The binder covers a patch of the Polymerase nucleotidyl transferase domain-containing protein from the Bacteroidota/Chlorobiota group, where the start of the first helix meets neighbouring strands and loops. This surface mixes hydrophobic side chains with exposed backbone and a few charges.

Target sequence: MKNTLGKIIDYAARIADPEEIILFGSMSTGKANLFSDVDLLIVSDNPAIKKDVAARIRSFSRELSLKSDVLIYSRLEIESETQKPNSFIVAIIKSGKIVYKGY

The starting design is a 94-residue helical minibinder: HLDEKEVEKAFKKAFKLFKKTGNPVQIEVLVYNVGLALGSDEAFDELVDLFDEFMKKVEENPNISEKELEKLFEEFLKKVMKVIKEEQERQAQQ

Backbone model:
Amino acid sequence: MKNTLGKIIDYAARIADPEEIILFGSMSTGKANLFSDVDLLIVSDNPAIKKDVAARIRSFSRELSLKSDVLIYSRLEIESETQKPNSFIVAIIKSGKIVYKGY
Amino acid sequence: HLDEKEVEKAFKKAFKLFKKTGNPVQIEVLVYNVGLALGSDEAFDELVDLFDEFMKKVEENPNISEKELEKLFEEFLKKVMKVIKEEQERQAQQ
């Protein structure tokens, strides 16, 4: 049986065909709350579908009673963020968990 | 580092909500947040497996008594707290 996170990851992988999906929570961004929602960073080089795909993943998560925000970043956008000293995205990458790899 | 007493208290609170509503999502969210806070892929995966095992046992017995459900939860919680304790001890020796 697949838990709620596994269902959301499978759905996201199917519609976004991403390079990676990274799970993160408020603790990875400097605010700790054991009851906070968990969120997804989708690593994808296809910027044309970001707005629609993120909204569809958020809607699916909400249907499963797990409110998740979804961020979509390309590898170039991530590289740009690594050159900033206090990047939110860099913090996610350092402390988040890779839960899917498309290779 | 996690405060083990506060984590245990949080899981018991989420279980009380699960008993009341039938919805385990708050237990599942705690598993994710604890696993992320530990910062270990192995610990995260083990905690998720424990949650999946717990839910499988609950779902296999849809007419489970409250006493039996509480027993299953206490077994789950003991295993979760062991994972947390061992991982934090491992990290403290680095």

All structures and outcomes here are computed by a predictive model, and real binding may differ. Each step mutates the best design so far, called the parent sequence, and is compared with it. Target residues are labelled as such; all others belong to the binder.

## Step 1: Three larger side chains

Val34 and Ala37 sit in helix 2, the first grazing target Leu34 and the second resting on target Met27. Glu59, in helix 3, brushes target Met1. What does p.Val34Tyr + p.Ala37Phe + p.Glu59Trp do?

Prediction: The design ranks worse and is dropped. Tyr34 meets target Met27 and Trp59 meets target Met1, but Phe37 hardly engages. Asn33 loses its hold on target Leu34, as does Ala10 on target Phe35, suggesting that the added bulk displaces the binder.

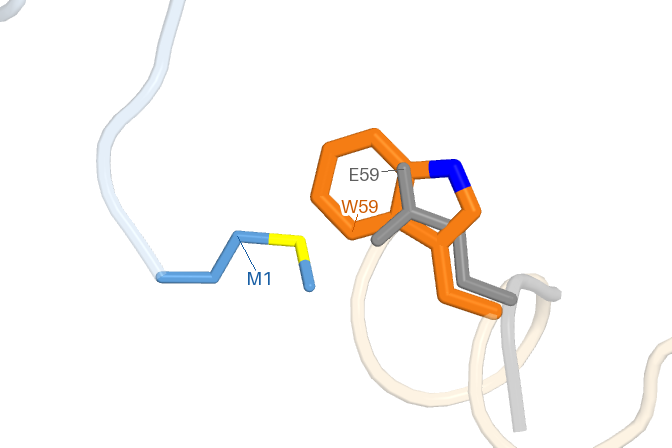
p.Glu59Trp beside target Met1, with the old side chain gray, the new one orange and the target blue. The close-ups each come from a single predicted structure, whose polar contacts are dashed; only those that persist from model to model count as bonds in the text.

## Step 2: Amide to branched hydrocarbon

Asn33, in helix 2, hydrogen-bonds to the backbone of target Leu34 and Ser36 and lies against that leucine. How does p.Asn33Val fare?

Prediction: Predicted affinity decreases, so Asn33 stays. Valine touches target Phe35 but cannot make those hydrogen bonds, which probably explains the decline. Ala10 and Leu30 also lose contacts with this target loop.

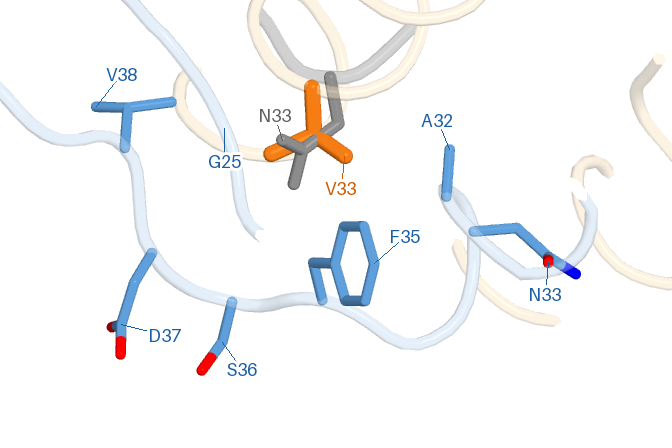
p.Asn33Val near target Phe35, Ser36 and Asp37.

## Step 3: A loop and helix 2

Loop residue Asn23 skims target Ser65, while Leu36 in helix 2 nestles against target Leu23 and Phe24. What follows from p.Asn23Lys + p.Leu36Phe?

Prediction: This is expected to be a weaker binder and is discarded. Lys23 hydrogen-bonds to target Ser65, Phe36 adds target Met27 to its partners, and Phe51 meets target Asn3. These gains leave the result unexplained.

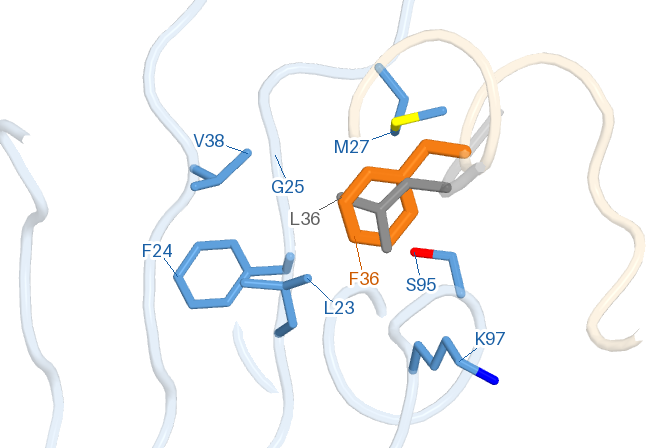
p.Leu36Phe among target Leu23, Phe24 and Met27.

## Step 4: A ring and two acids

Tyr32, in helix 2, contacts target Leu5 and Val38 and hydrogen-bonds to that leucine's backbone. In helix 3, Asp45 forms a salt bridge with target Lys97, and Asp52 hydrogen-bonds to target Asn3. How does p.Tyr32Trp + p.Asp45Glu + p.Asp52Gln compare?

Prediction: It ranks far worse, and the parent sequence stands. Glu45 keeps the salt bridge and Trp32 additionally reaches target Thr4 and Leu66. However, positions 32 and 52 lose their hydrogen bonds, and Asn33 loses its bond to target Ser36. Tryptophan may be too bulky, though no single mutation can be blamed.

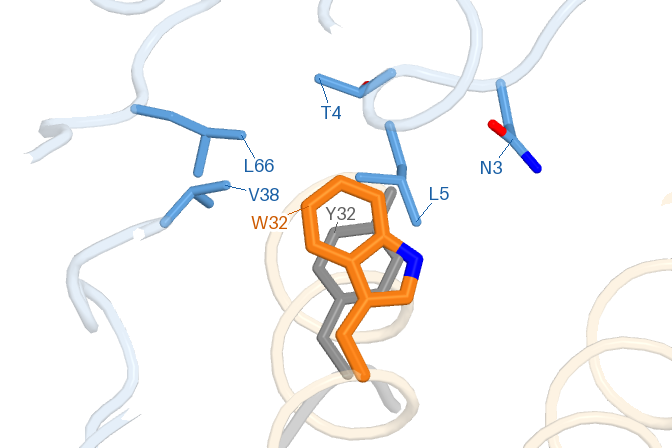
p.Tyr32Trp with target Thr4, Leu5, Val38 and Leu66.

## Step 5: Aromatic to aliphatic

Tyr32 offers a ring to target Leu5 and Val38 and a hydrogen bond to the target backbone. What happens with p.Tyr32Ile?

Prediction: Predicted affinity increases, and Ile32 enters the parent sequence. Isoleucine gives up the hydrogen bond but keeps both hydrophobic partners and adds target Leu23. A compact aliphatic side chain seems to fit this greasy patch better than a ring.

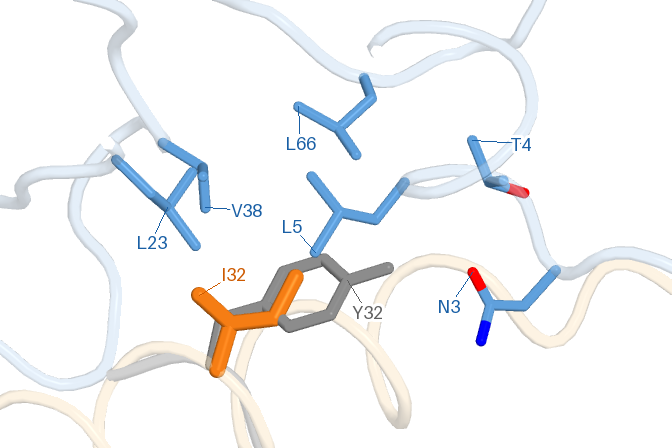
p.Tyr32Ile among target Leu5, Leu23 and Val38.

## Step 6: A charge reversal

Lys9, in helix 1, has no lasting contact with the target. Does p.Lys9Glu matter?

Prediction: The ranking is essentially unchanged, and Lys9 stays. Glutamate finds no partner either, so the charge here appears unimportant.

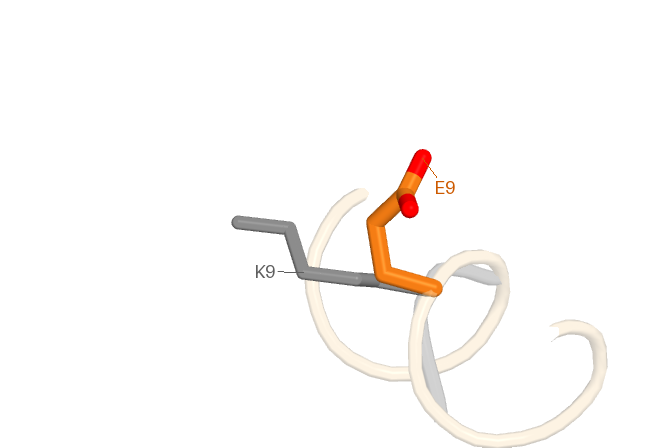
p.Lys9Glu, with no target residue close enough to draw.

## Step 7: Helices 1 and 3

Lys9 and Phe18, in helix 1, lie clear of the target, whereas Asp41 in helix 3 forms a salt bridge with target Lys97. What is the effect of p.Lys9Glu + p.Phe18Tyr + p.Asp41Asn?

Prediction: Predicted affinity holds about level, and nothing is carried forward. Glu9 and Tyr18 remain unengaged, and Asn41 only grazes target Lys97. A new contact between Val7 and target Leu34 might offset the lost bridge, or the bridge may contribute little.

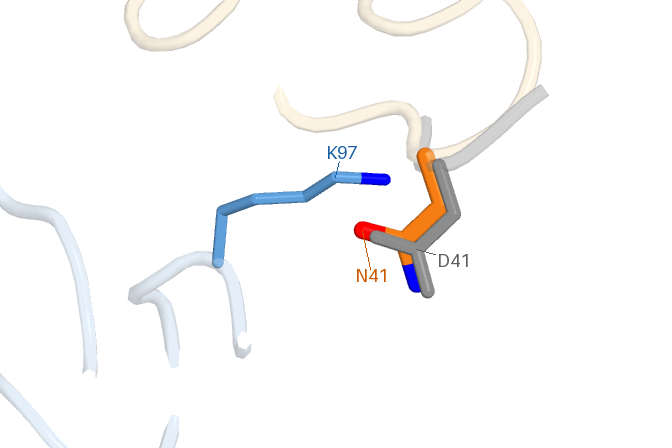
p.Asp41Asn next to target Lys97.

## Step 8: Acid to amide

What does p.Asp41Asn do alone, replacing an aspartate paired with target Lys97?

Prediction: It ranks about the same, so Asp41 remains. The bridge again dwindles to a faint contact, this time with no gain at Val7. It looks dispensable, perhaps because Asp45 pairs with the same lysine.

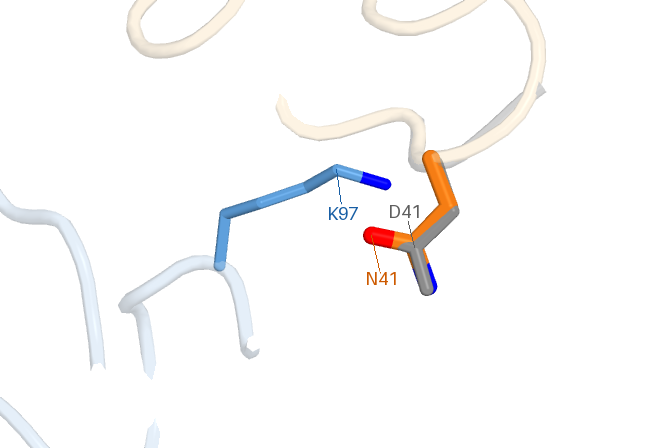
The single mutation p.Asp41Asn with target Lys97.

## Step 9: Two hydroxyls

In helix 3, Phe44 leans on target Leu23 and Lys97, and Asp52 hydrogen-bonds to target Asn3. Where does p.Phe44Tyr + p.Asp52Thr land?

Prediction: A weaker binder is expected, and the pair is set aside. Tyr44 keeps the same partners, while Thr52 loses touch with the target. The cost could come from the missing hydrogen bond or from placing tyrosine's hydroxyl in hydrophobic surroundings.

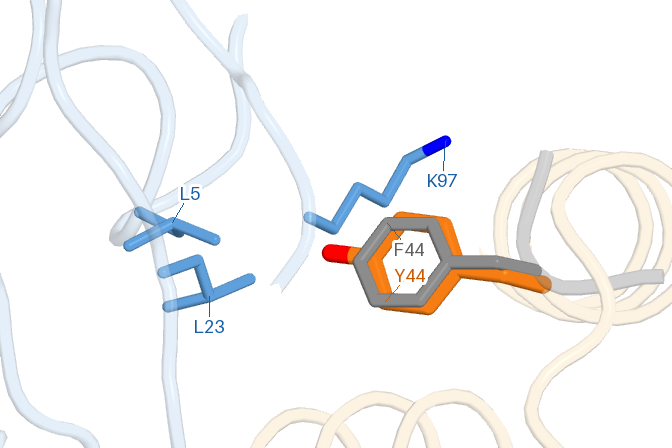
p.Phe44Tyr with target Leu5, Leu23 and Lys97.

## Step 10: One more carbon

Val25, early in helix 2, sits against target Thr4, Ser65 and Leu66. How does the site respond to p.Val25Leu?

Prediction: The mutant ranks worse, leaving Val25 in place. Leu25 keeps the first two partners but loses target Leu66, and Ile32 parts from target Leu23. Leucine's longer shape may shift how the helix sits.

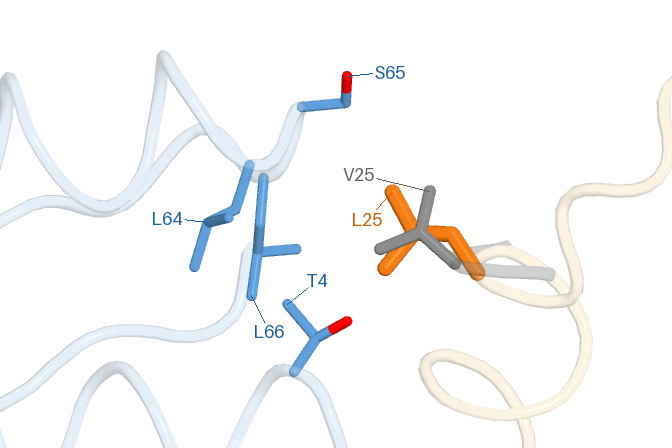
p.Val25Leu beside target Thr4, Ser65 and Leu66.

## Step 11: Shorter and neutral

Glu28, in helix 2, lies against target Asn3 and Thr4. It hydrogen-bonds to that threonine's side chain and to the backbone of target Thr4 and Leu5. What comes of p.Glu28Asn?

Prediction: Predicted affinity decreases sharply, and Glu28 is retained. Asn28 makes only glancing contacts, and a new one between Glu6 and target Lys31 does not compensate. Glutamate's reach and charge probably suit the exposed backbone NH groups at the start of the target helix.

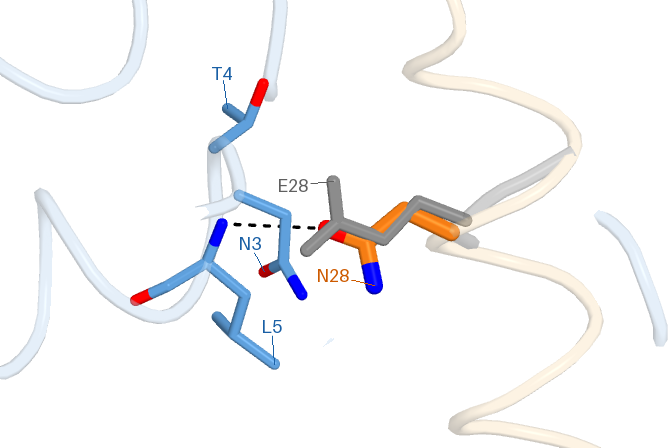
p.Glu28Asn facing target Asn3, Thr4 and Leu5.

## Step 12: Two methionines

Glu4, in helix 1, has no regular target partner, and Val48 in helix 3 just reaches target Asn3. What does p.Glu4Met + p.Val48Met bring?

Prediction: The design ranks better and becomes the parent sequence. Met4 stays unengaged, Met48 lightly brushes target Asn3 and Leu5, and Ile32 loses contact with target Leu23. The contacts offer no clear explanation, and neither mutation can claim the credit.

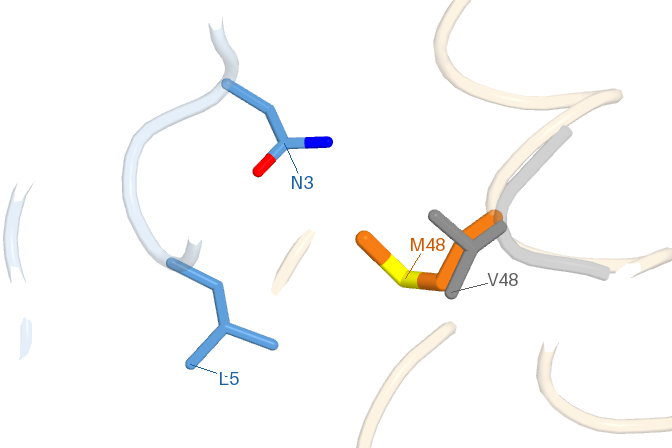
p.Val48Met near target Asn3 and Leu5.

## Step 13: Charge in, ring out

Asn33 bonds to the backbone of target Leu34 and Ser36, while Phe44 covers target Leu23 and Lys97. How does p.Asn33Glu + p.Phe44Val perform?

Prediction: It is expected to be a much weaker binder and is rejected. Glu33 touches target Ser36 but bonds to the backbone of target Ser26 instead, and Val44 loses target Leu23. Nearby, Ile32 trades target Val38 for target Leu23, and Asp41 loses its salt bridge. Both mutations may hurt: glutamate lacks asparagine's hydrogen-bond donor, and valine fills less space than a ring.

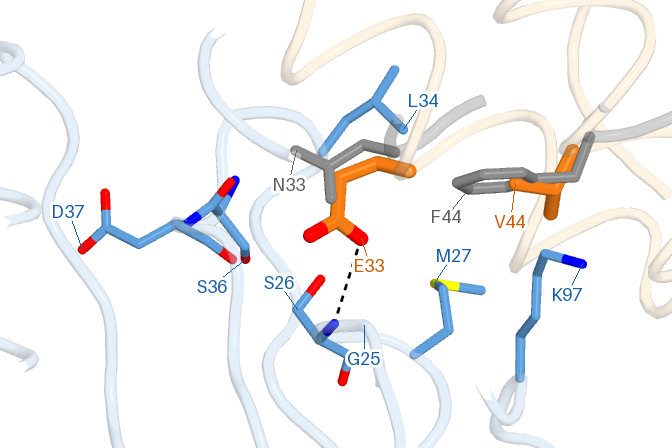
p.Asn33Glu + p.Phe44Val with target Ser26, Leu34, Ser36 and Lys97.

## Step 14: Helices 2 and 3

In helix 2, Gln26 skims target Phe35 and Ser65, and Val29 rests on target Leu66. Phe51, in helix 3, contacts target Asn3. What results from p.Gln26Ile + p.Val29Lys + p.Phe51His?

Prediction: A stronger binder is expected, and all three mutations join the parent sequence. Ile26 settles against target Phe35. Lys29 runs along target Phe35, Ser36 and Leu66, hydrogen-bonds to that phenylalanine's backbone and forms a salt bridge with target Asp37. His51 scarcely reaches target Asn3, which Asp52 now presses against. Fuller engagement of the target loop is the likely benefit, although the mutations are not tested separately.

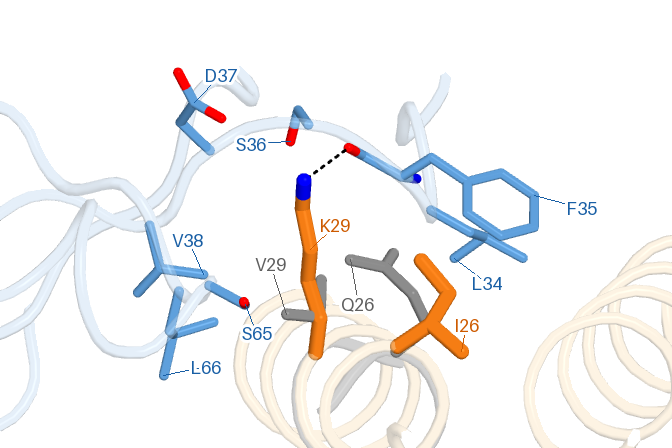
p.Gln26Ile + p.Val29Lys near target Phe35, Ser36, Asp37 and Leu66.

## Step 15: Acid to methionine

Glu6, in helix 1, makes no consistent target contact. What changes with p.Glu6Met?

Prediction: Predicted affinity is much the same, and Glu6 stays. Met6 reaches target Lys31 while Val25 loses target Thr4, so the two effects may cancel.

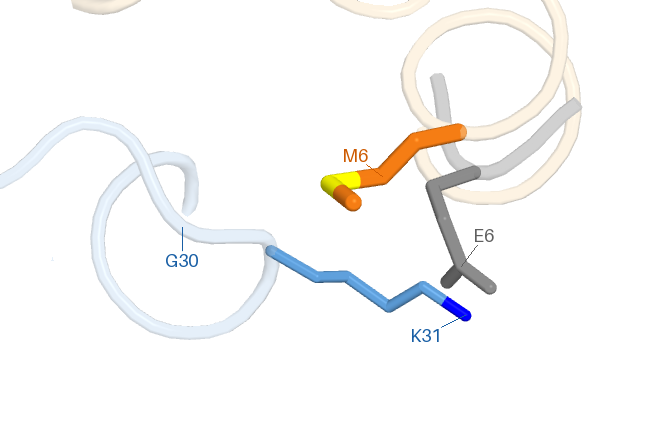
p.Glu6Met beside target Gly30 and Lys31.

## Step 16: Lysine to tyrosine

Lys13, in helix 1, grazes target Phe35. How does p.Lys13Tyr rank?

Prediction: It roughly ties with the parent sequence, which is kept. Tyr13 lies against target Phe35, but that ring already has several binder partners, so another may add little.

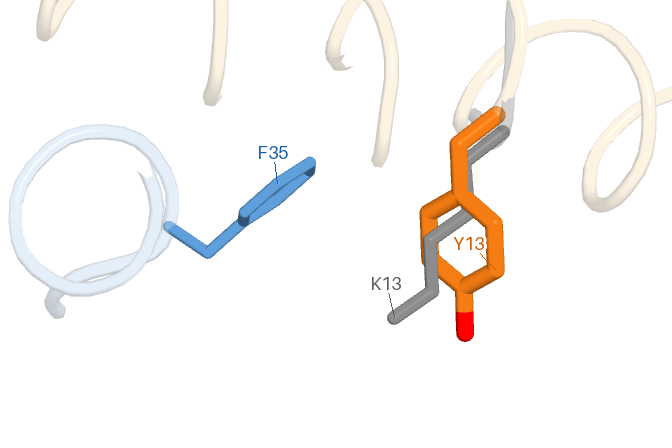
p.Lys13Tyr next to target Phe35.

## The resulting design

The best design comes from step 14 and carries p.Glu4Met + p.Gln26Ile + p.Val29Lys + p.Tyr32Ile + p.Val48Met + p.Phe51His. It ranks far better than the start, and its interface is confidently predicted.

Final sequence: HLDMKEVEKAFKKAFKLFKKTGNPVIIEKLVINVGLALGSDEAFDELMDLHDEFMKKVEENPNISEKELEKLFEEFLKKVMKVIKEEQERQAQQ

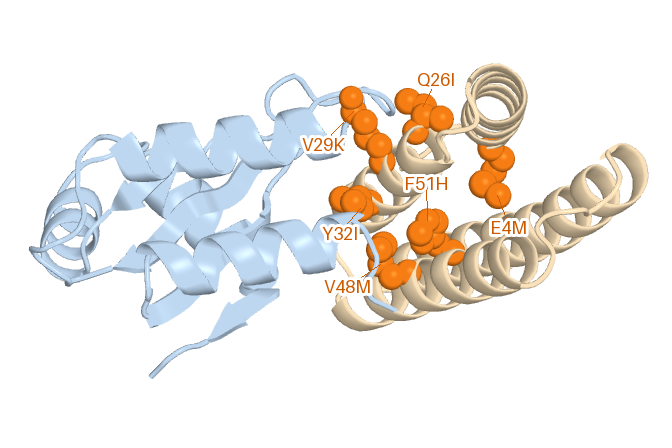
The final complex, with the target pale blue, the binder pale orange and side chains that differ from the start as orange spheres.

## What this target wants

The predictions favor a binder whose helix 2 combines backbone recognition with compact hydrophobic packing. They prefer glutamate at 28 for target Thr4 and Leu5, and asparagine at 33 for target Leu34 and Ser36. Around these anchors, valine beats leucine at 25, and isoleucine beats tyrosine at 32.

Combined mutations give less certain support to a hydrophobic residue at 26 against target Phe35, lysine at 29 reaching target Asp37, and keeping Leu36, Phe44 and Asp52. The charge at 9, the salt bridge from 41 and extra contacts from 6 or 13 appear to matter little.

The predictions argue against giving up the backbone hydrogen bonds at 28 and 33 and, more tentatively, against crowding helix 2 with aromatic rings, even when they add contacts.